# Shaping a minibinder for the tail terminator

The target, the tail terminator: MTAHTETPDDVEEALVAYLGGLRDTAISRRPGDPLPFTLVRHIGGDENADLGFADPLVSIRTLCDKALGEEAARDAAAETHSWMLHLAHHQDDIDISGGRIVNFDYVTVVESPRWTQFDDDQVLCKIARYGIGLSYTRK

The starting binder, 69 residues long: MTLVERLAEAFVERVFREAGGPENIEEVQAVMEMRELVKEELGGDVELAVAVVHEAKRRINEYFDRAAQ

A model of the two together, with the target as the first chain:
């Protein structure tokens, strides 16, 4: 069995690993978990497994304590966005579980950061959406 | 030069040529167009296609990194 970049679900693990350098990041958050926080979700996108490529669409939510104000949330979301825009130029691989390595082919902005509602009304949330290019690595 | 390196160079050159020069295309667009050409030309050989995409991306990234210094 060879180590390779997997299907679109690997995009979530790679982004969690990458954005974890900025702040707490995961694909899910429980009420009461620390803020600020970043939520990563694979929400769609095309996959051509027979050709070894995927083009996942992801949403990234930056969550901040409402008590710290909108400016703090705006600044945090801008930093998340900056890290995403830098990612496509990054030459280094992203290490994920199982000794696997992800290197994105591209990152493009589908929707720039904007305010959105979150299930907890004490949390300010900005969401952005990105198209990401992945290639399988078979060996 | 390996086969992968030769193909990658050819795809990058083709993308830049079809744009009218590398100054006429953004880095993200160059990578996206290169990936489409590789899918069209090498789609029957996944291992070769993926290797070529990774090498061509590396070359595109290096070009634009130098151009941005």
């Amino acid at each position: 069995m060879t180590a390779h970049t997997e299907t679109p679900d690997d995009v979530e693990e790679a982004l969690v690993a990458y954005l974890g350098g900025l702040r707490d990041t995961a694909i899910s958050r429980r009420p009461g978990d620390p803020l600020p926080f970043t939520l990563v979700r694979h929400i769609g996108g095309d996959e051509n497994a027979d050709l070894g490529f995927a083009d996942p669409l992801v949403s990234i939510r930056t969550l901040c304590d409402k008590a710290l104000g909108e400016e703090a949330a705006r600044d945090a979301a801008a930093e998340t966005h900056s890290w995403m825009l830098h990612l496509a130029h990054h030459q280094d691989d992203i290490d994920i579980s199982g000794g696997r390595i992800v290197n994105f082919d591209y990152v493009t902005v589908v929707e720039s950061p904007r305010w959105t509602q979150f299930d907890d009304d004490q949390v300010l949330c900005k969401i952005a959406r990105y198209g990401i290019g992945l290639s399988y690595t078979r060996k | 030069m390996t086969l992968v390196e030769r193909l990658a160079e050819a795809f990058v050159e083709r993308v830049f040529r079809e744009a009218g020069g590398p100054e006429n295309i953004e880095e993200v667009q160059a990578v996206m167009e290169m990936r489409e050409l590789v899918k069209e030309e090498l789609g029957g050989d996944v291992e070769l296609a993926v290797a070529v995409v990774h090498e061509a991306k590396r070359r595109i990234n290096e070009y634009f990194d130098r151009a941005a210094q």

The site consists mostly of target strands, carrying aromatic F53 and Y106 and acidic D55 and D105, along with helical A88 and H89. The binder meets it with its second and third helices. All structures and outcomes here are computed predictions, not measurements.

Each trial mutates the working design, meaning the best binder so far.

## The helices facing target H89 and L51

Q: What comes of E to A at position 27, V to I at 46, V to L at 50 and K to R at 57?

A: The variant comes out behind in the prediction. Alanine cannot keep binder E27's hydrogen bond to target H89, and arginine may disturb binder K57's bonds to target N103 and F104. With no reliable placement of the variant, these remain inferences.

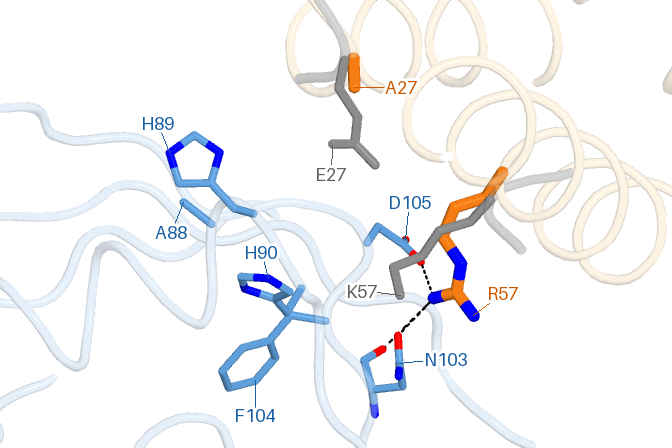
K to R at 57 and E to A at 27 near target H89 and F104, with old side chains gray, new ones orange and target residues blue. In every panel, a dashed line is a polar contact in that particular model; the text goes by what most predictions agree on, which may be fewer bonds.

Q: How about E to P at position 27, V to P at 46 and E to K at 47?

A: The score is about level, so the starting binder stays. The bond to target H89 disappears and binder P46 only grazes target L51, while binder A49 gains contact with target F53. That bond seems dispensable here.

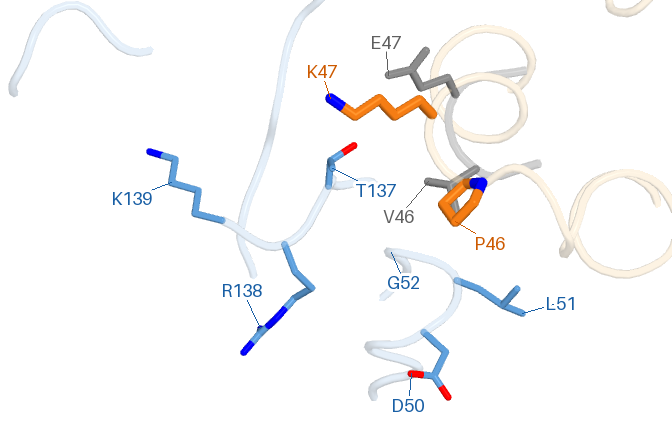
V to P at 46 and E to K at 47, near target L51 and T137.

Q: What follows from E to A at position 27, V to T at 38 and V to S at 50?

A: This design is inferior by the score, its placement uncertain. Binder V50 had rested against target S135, Y136 and T137, a surface that small, polar serine may cover poorly.

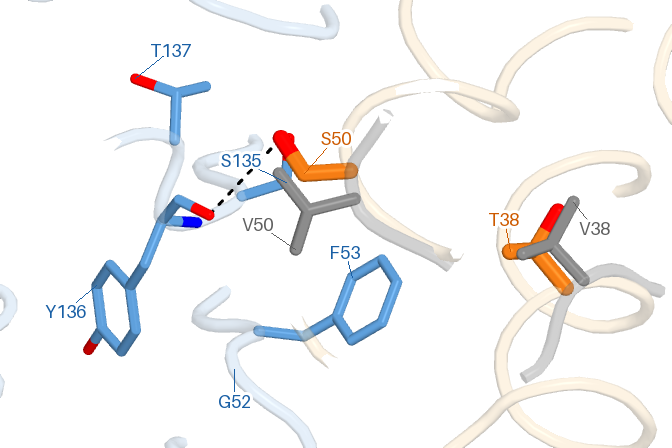
V to S at 50 and V to T at 38, with target F53, S135 and Y136.

## Around target F53, D55 and D105

Q: Where do E to D at position 27, R to L at 35, K to E at 39 and E to Y at 62 lead?

A: They leave the design behind in the prediction, without a dependable pose. Binder R35 had formed salt bridges with target D55 and D105 and hydrogen bonds to the backbone of target A54 and L134. Leucine can do neither, and glutamate at 39 may be repelled by this acidic patch.

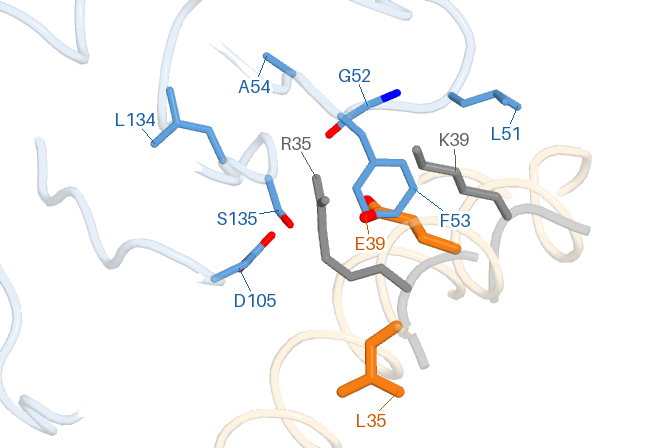
R to L at 35 and K to E at 39, overlaid on the earlier pose near target F53 and D105.

Q: What about L to K at position 37, K to R at 39, E to D at 47 and N to Q at 61?

A: This variant comes out far ahead in the prediction and becomes the working design. On the binder's third helix, N61 only brushed the target, but the longer Q61 hydrogen-bonds to the backbone of target A88 and lies against H89. Binder R39 keeps contact with target F53 and adds a salt bridge to D55.

Binder M32 also gains target T108, and binder A49 and V50 settle against target F53. Binder K37 and D47 make no lasting contact, so positions 39 and 61 are likelier contributors, though neither is tested alone.

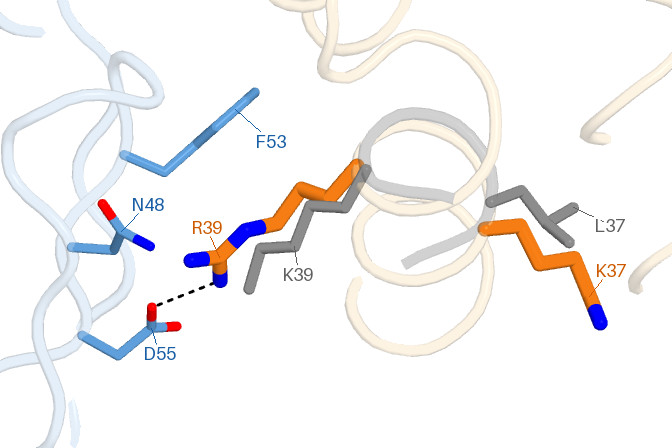
K to R at 39 and L to K at 37, with target F53 and D55.

Q: How do M to Y at position 32, R to M at 39 and D to Y at 65 fare?

A: The result is far inferior by the score and cannot be placed reliably. Neutral methionine forfeits the salt bridge to target D55, and rigid tyrosine may not fit where flexible binder M32 met target Y106 and T108.

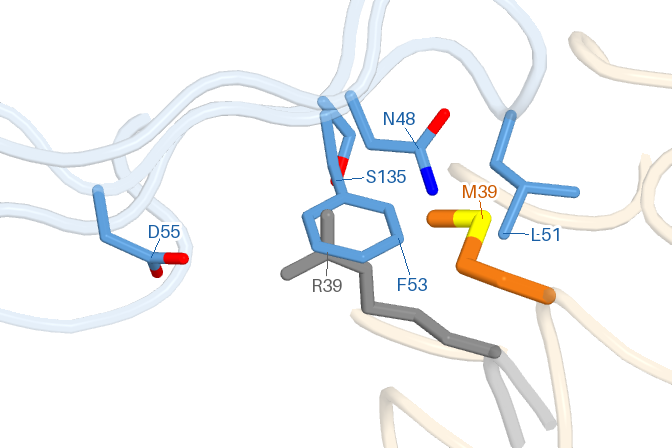
R to M at 39, near target F53 and D55.

Q: And R to Q at position 35, R to K at 39 and A to E at 49?

A: The prediction puts this far behind, with no clear pose. Glutamine lacks the charge that paired binder R35 with the target's aspartates, and glutamate at 49 would bring a charge against the nonpolar ring of target F53.

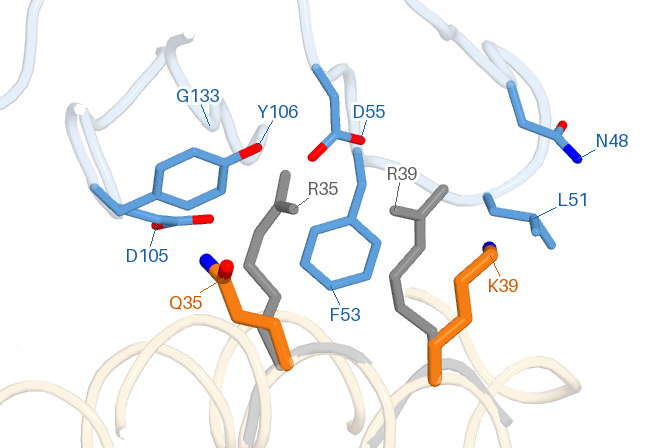
R to Q at 35 and R to K at 39, overlaid on the earlier pose near target D55 and D105.

Q: What happens with E to W at position 27, R to M at 35, V to Y at 50 and K to F at 57?

A: By the score, the variant is far inferior. Its pose is unresolved, but methionine cannot replace binder R35's salt bridges, nor phenylalanine binder K57's hydrogen bonds to the backbone of target A88 and F104.

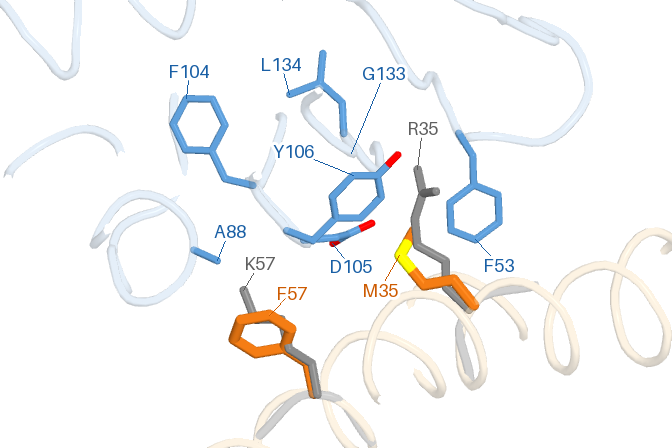
R to M at 35 and K to F at 57, overlaid on the earlier pose near target F104 and D105.

Q: What of M to H at position 32, R to Q at 35, V to S at 53 and H to Y at 54?

A: It comes out far behind in the prediction and finds no definite placement. Besides losing the charge at 35, it probably weakens binder V53's nonpolar contact with target F53 and disrupts binder H54's hydrogen bond to target S135.

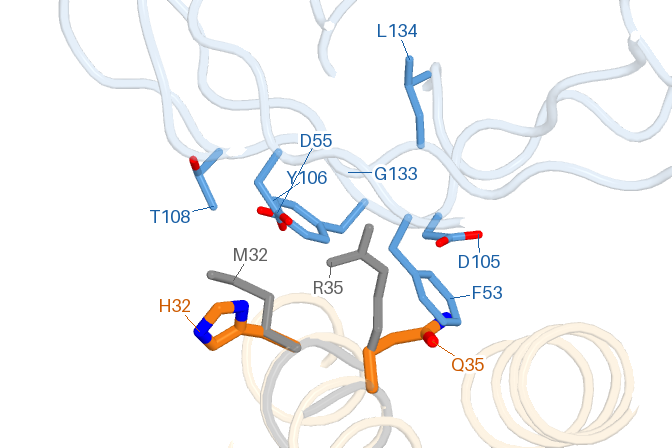
R to Q at 35 and M to H at 32, overlaid on the earlier pose near target D105 and Y106.

Q: What results from R to Q at position 35, R to F at 39, A to D at 49 and V to L at 53?

A: A design far inferior by the score, with an uncertain pose. All the replaced residues touched target F53. Aspartate likely suits that ring poorly, and neither glutamine nor phenylalanine can form a salt bridge to target D55.

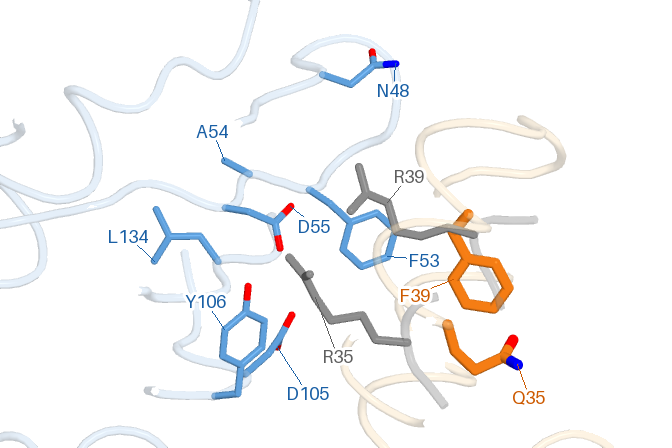
R to Q at 35 and R to F at 39, overlaid on the earlier pose near target F53 and D55.

Q: How about F to Y at position 11, R to E at 17 and R to K at 39?

A: This variant is superior by the score and becomes the working design. Binder K39 holds target F53 and D55 as arginine did, suggesting that either positive residue serves. Positions 11 and 17, on the binder's first helix, have no persistent target partner, and binder R35 loses touch with target G133. The contacts do not explain the gain.

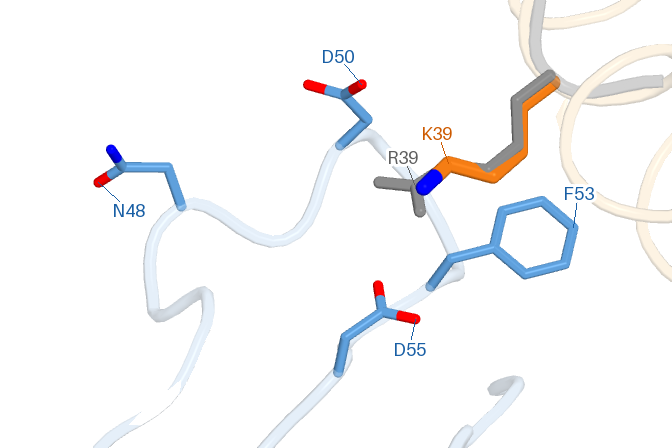
R to K at 39, near target F53 and D55.

## Along target N103 to Y106

Q: What comes of V to Y at position 31, V to M at 53, H to Y at 54 and K to I at 57?

A: The design falls far behind in the prediction and lacks a trustworthy pose, even with binder R35 intact. Isoleucine cannot make binder K57's bonds to the target backbone, and tyrosine may crowd the spot where binder H54 met target N103 and S135.

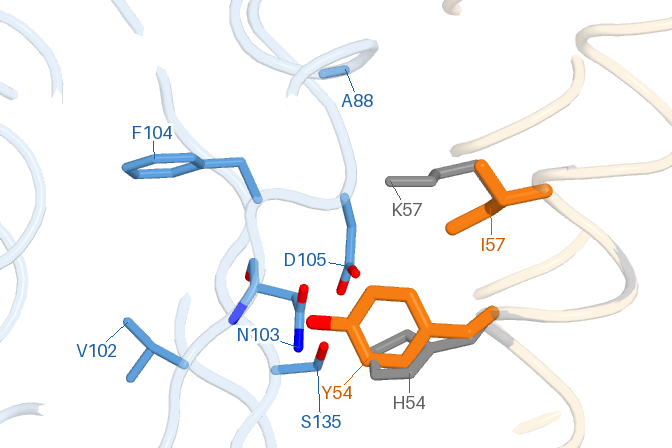
H to Y at 54 and K to I at 57, overlaid on the earlier pose near target N103, F104 and S135.

Q: And E to D at position 27, V to I at 28 and R to L at 35?

A: These mutations are far inferior by the score, leaving the placement unclear. The first two are chemically mild, so suspicion falls on leucine, which offers target D55 and D105 no polar partner.

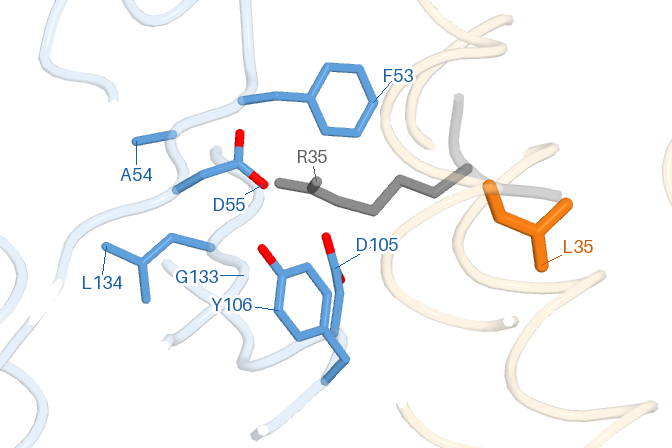
R to L at 35, overlaid on the earlier pose near target D55 and D105.

Q: How do R to H at position 35, V to F at 50, K to S at 57 and D to I at 65 fare?

A: They come out far behind in the prediction, with no settled pose. Mostly neutral histidine and short serine probably lack the charge and reach of binder R35 and K57 around target D105.

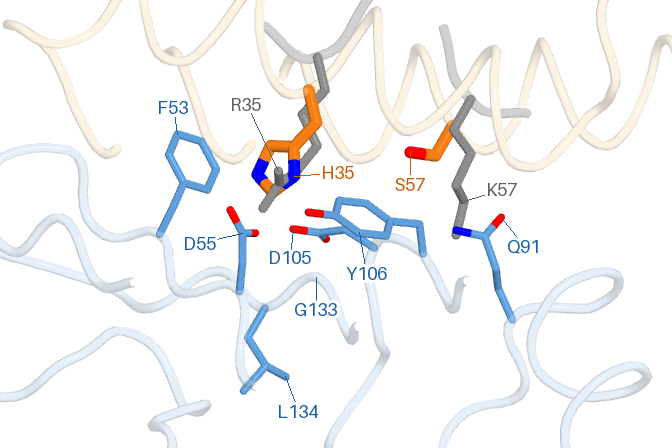
R to H at 35 and K to S at 57, with target D55 and D105.

Q: What about R to Q at position 35, V to R at 50 and D to E at 65?

A: The variant is far inferior by the score, its pose doubtful. Arginine at 50 apparently cannot make up for the one lost at 35, and may be too large where valine met target G52, F53 and S135.

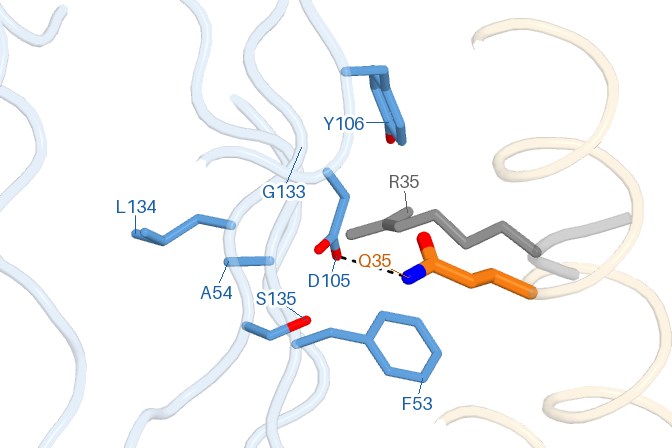
R to Q at 35, near target A54, D105 and L134.

Q: Where do V to A at position 28, R to K at 35, A to G at 49 and V to I at 50 lead?

A: Far behind in the prediction, without a reliable placement. Lysine keeps the charge but lacks arginine's forked tip, which may be needed to reach target aspartates and backbone together. Glycine also removes the methyl group that touched target F53.

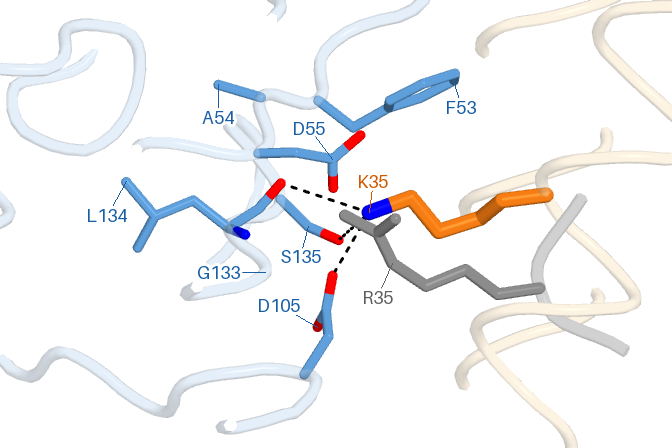
R to K at 35, near target D55, D105 and L134.

Q: What happens with V to T at position 31, M to A at 32 and Q to S at 61?

A: This design is far inferior by the score. Binder T31 gains a hydrogen bond to target Q91, but binder A32 no longer reaches target Y106 or T108, and binder S61 loses target A88 and H89. Binder K57 trades target A88 for N103. The new bonds apparently fail to offset the shortened side chains.

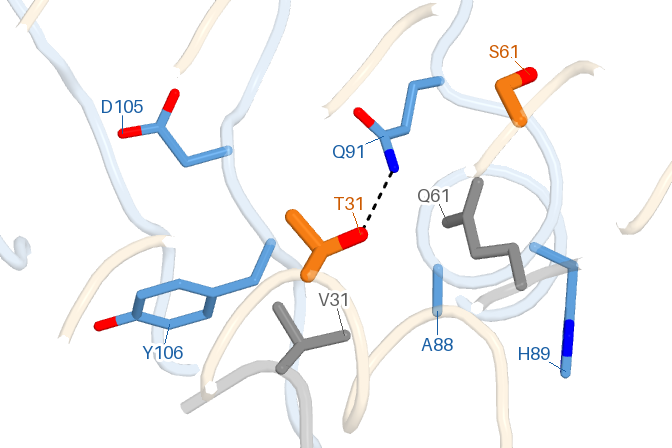
V to T at 31 and Q to S at 61, with target A88, Q91 and D105.

## The whole interface

The best design comes from the eleventh trial and is far ahead of the start in the prediction, with a confidently modelled interface. Its new residues are Y11, E17, K37, D47 and Q61.

Its sequence: MTLVERLAEAYVERVFEEAGGPENIEEVQAVMEMREKVKEELGGDVDLAVAVVHEAKRRIQEYFDRAAQ

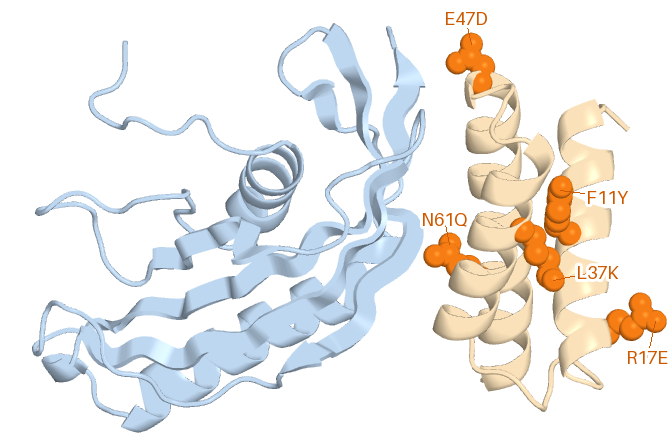
The final complex, with the target pale blue, the binder pale orange and side chains that differ from the start as orange spheres.

The predictions favor arginine at binder position 35, joining target D55, D105 and nearby backbone. Every replacement falls behind, though always alongside other mutations. They also favor lysine or arginine at 39, compact nonpolar residues at binder 49, 50 and 53 around target F53, and methionine at 32 against target Y106 and T108. Binder H54, K57 and Q61 supply hydrogen bonds to target S135 and the backbone of F104 and A88.

The combinations to avoid, by these predictions, remove positive charge near the target's aspartates, put acidic or bulky groups at binder 49 and 50, or shorten the side chains at binder 32 and 61.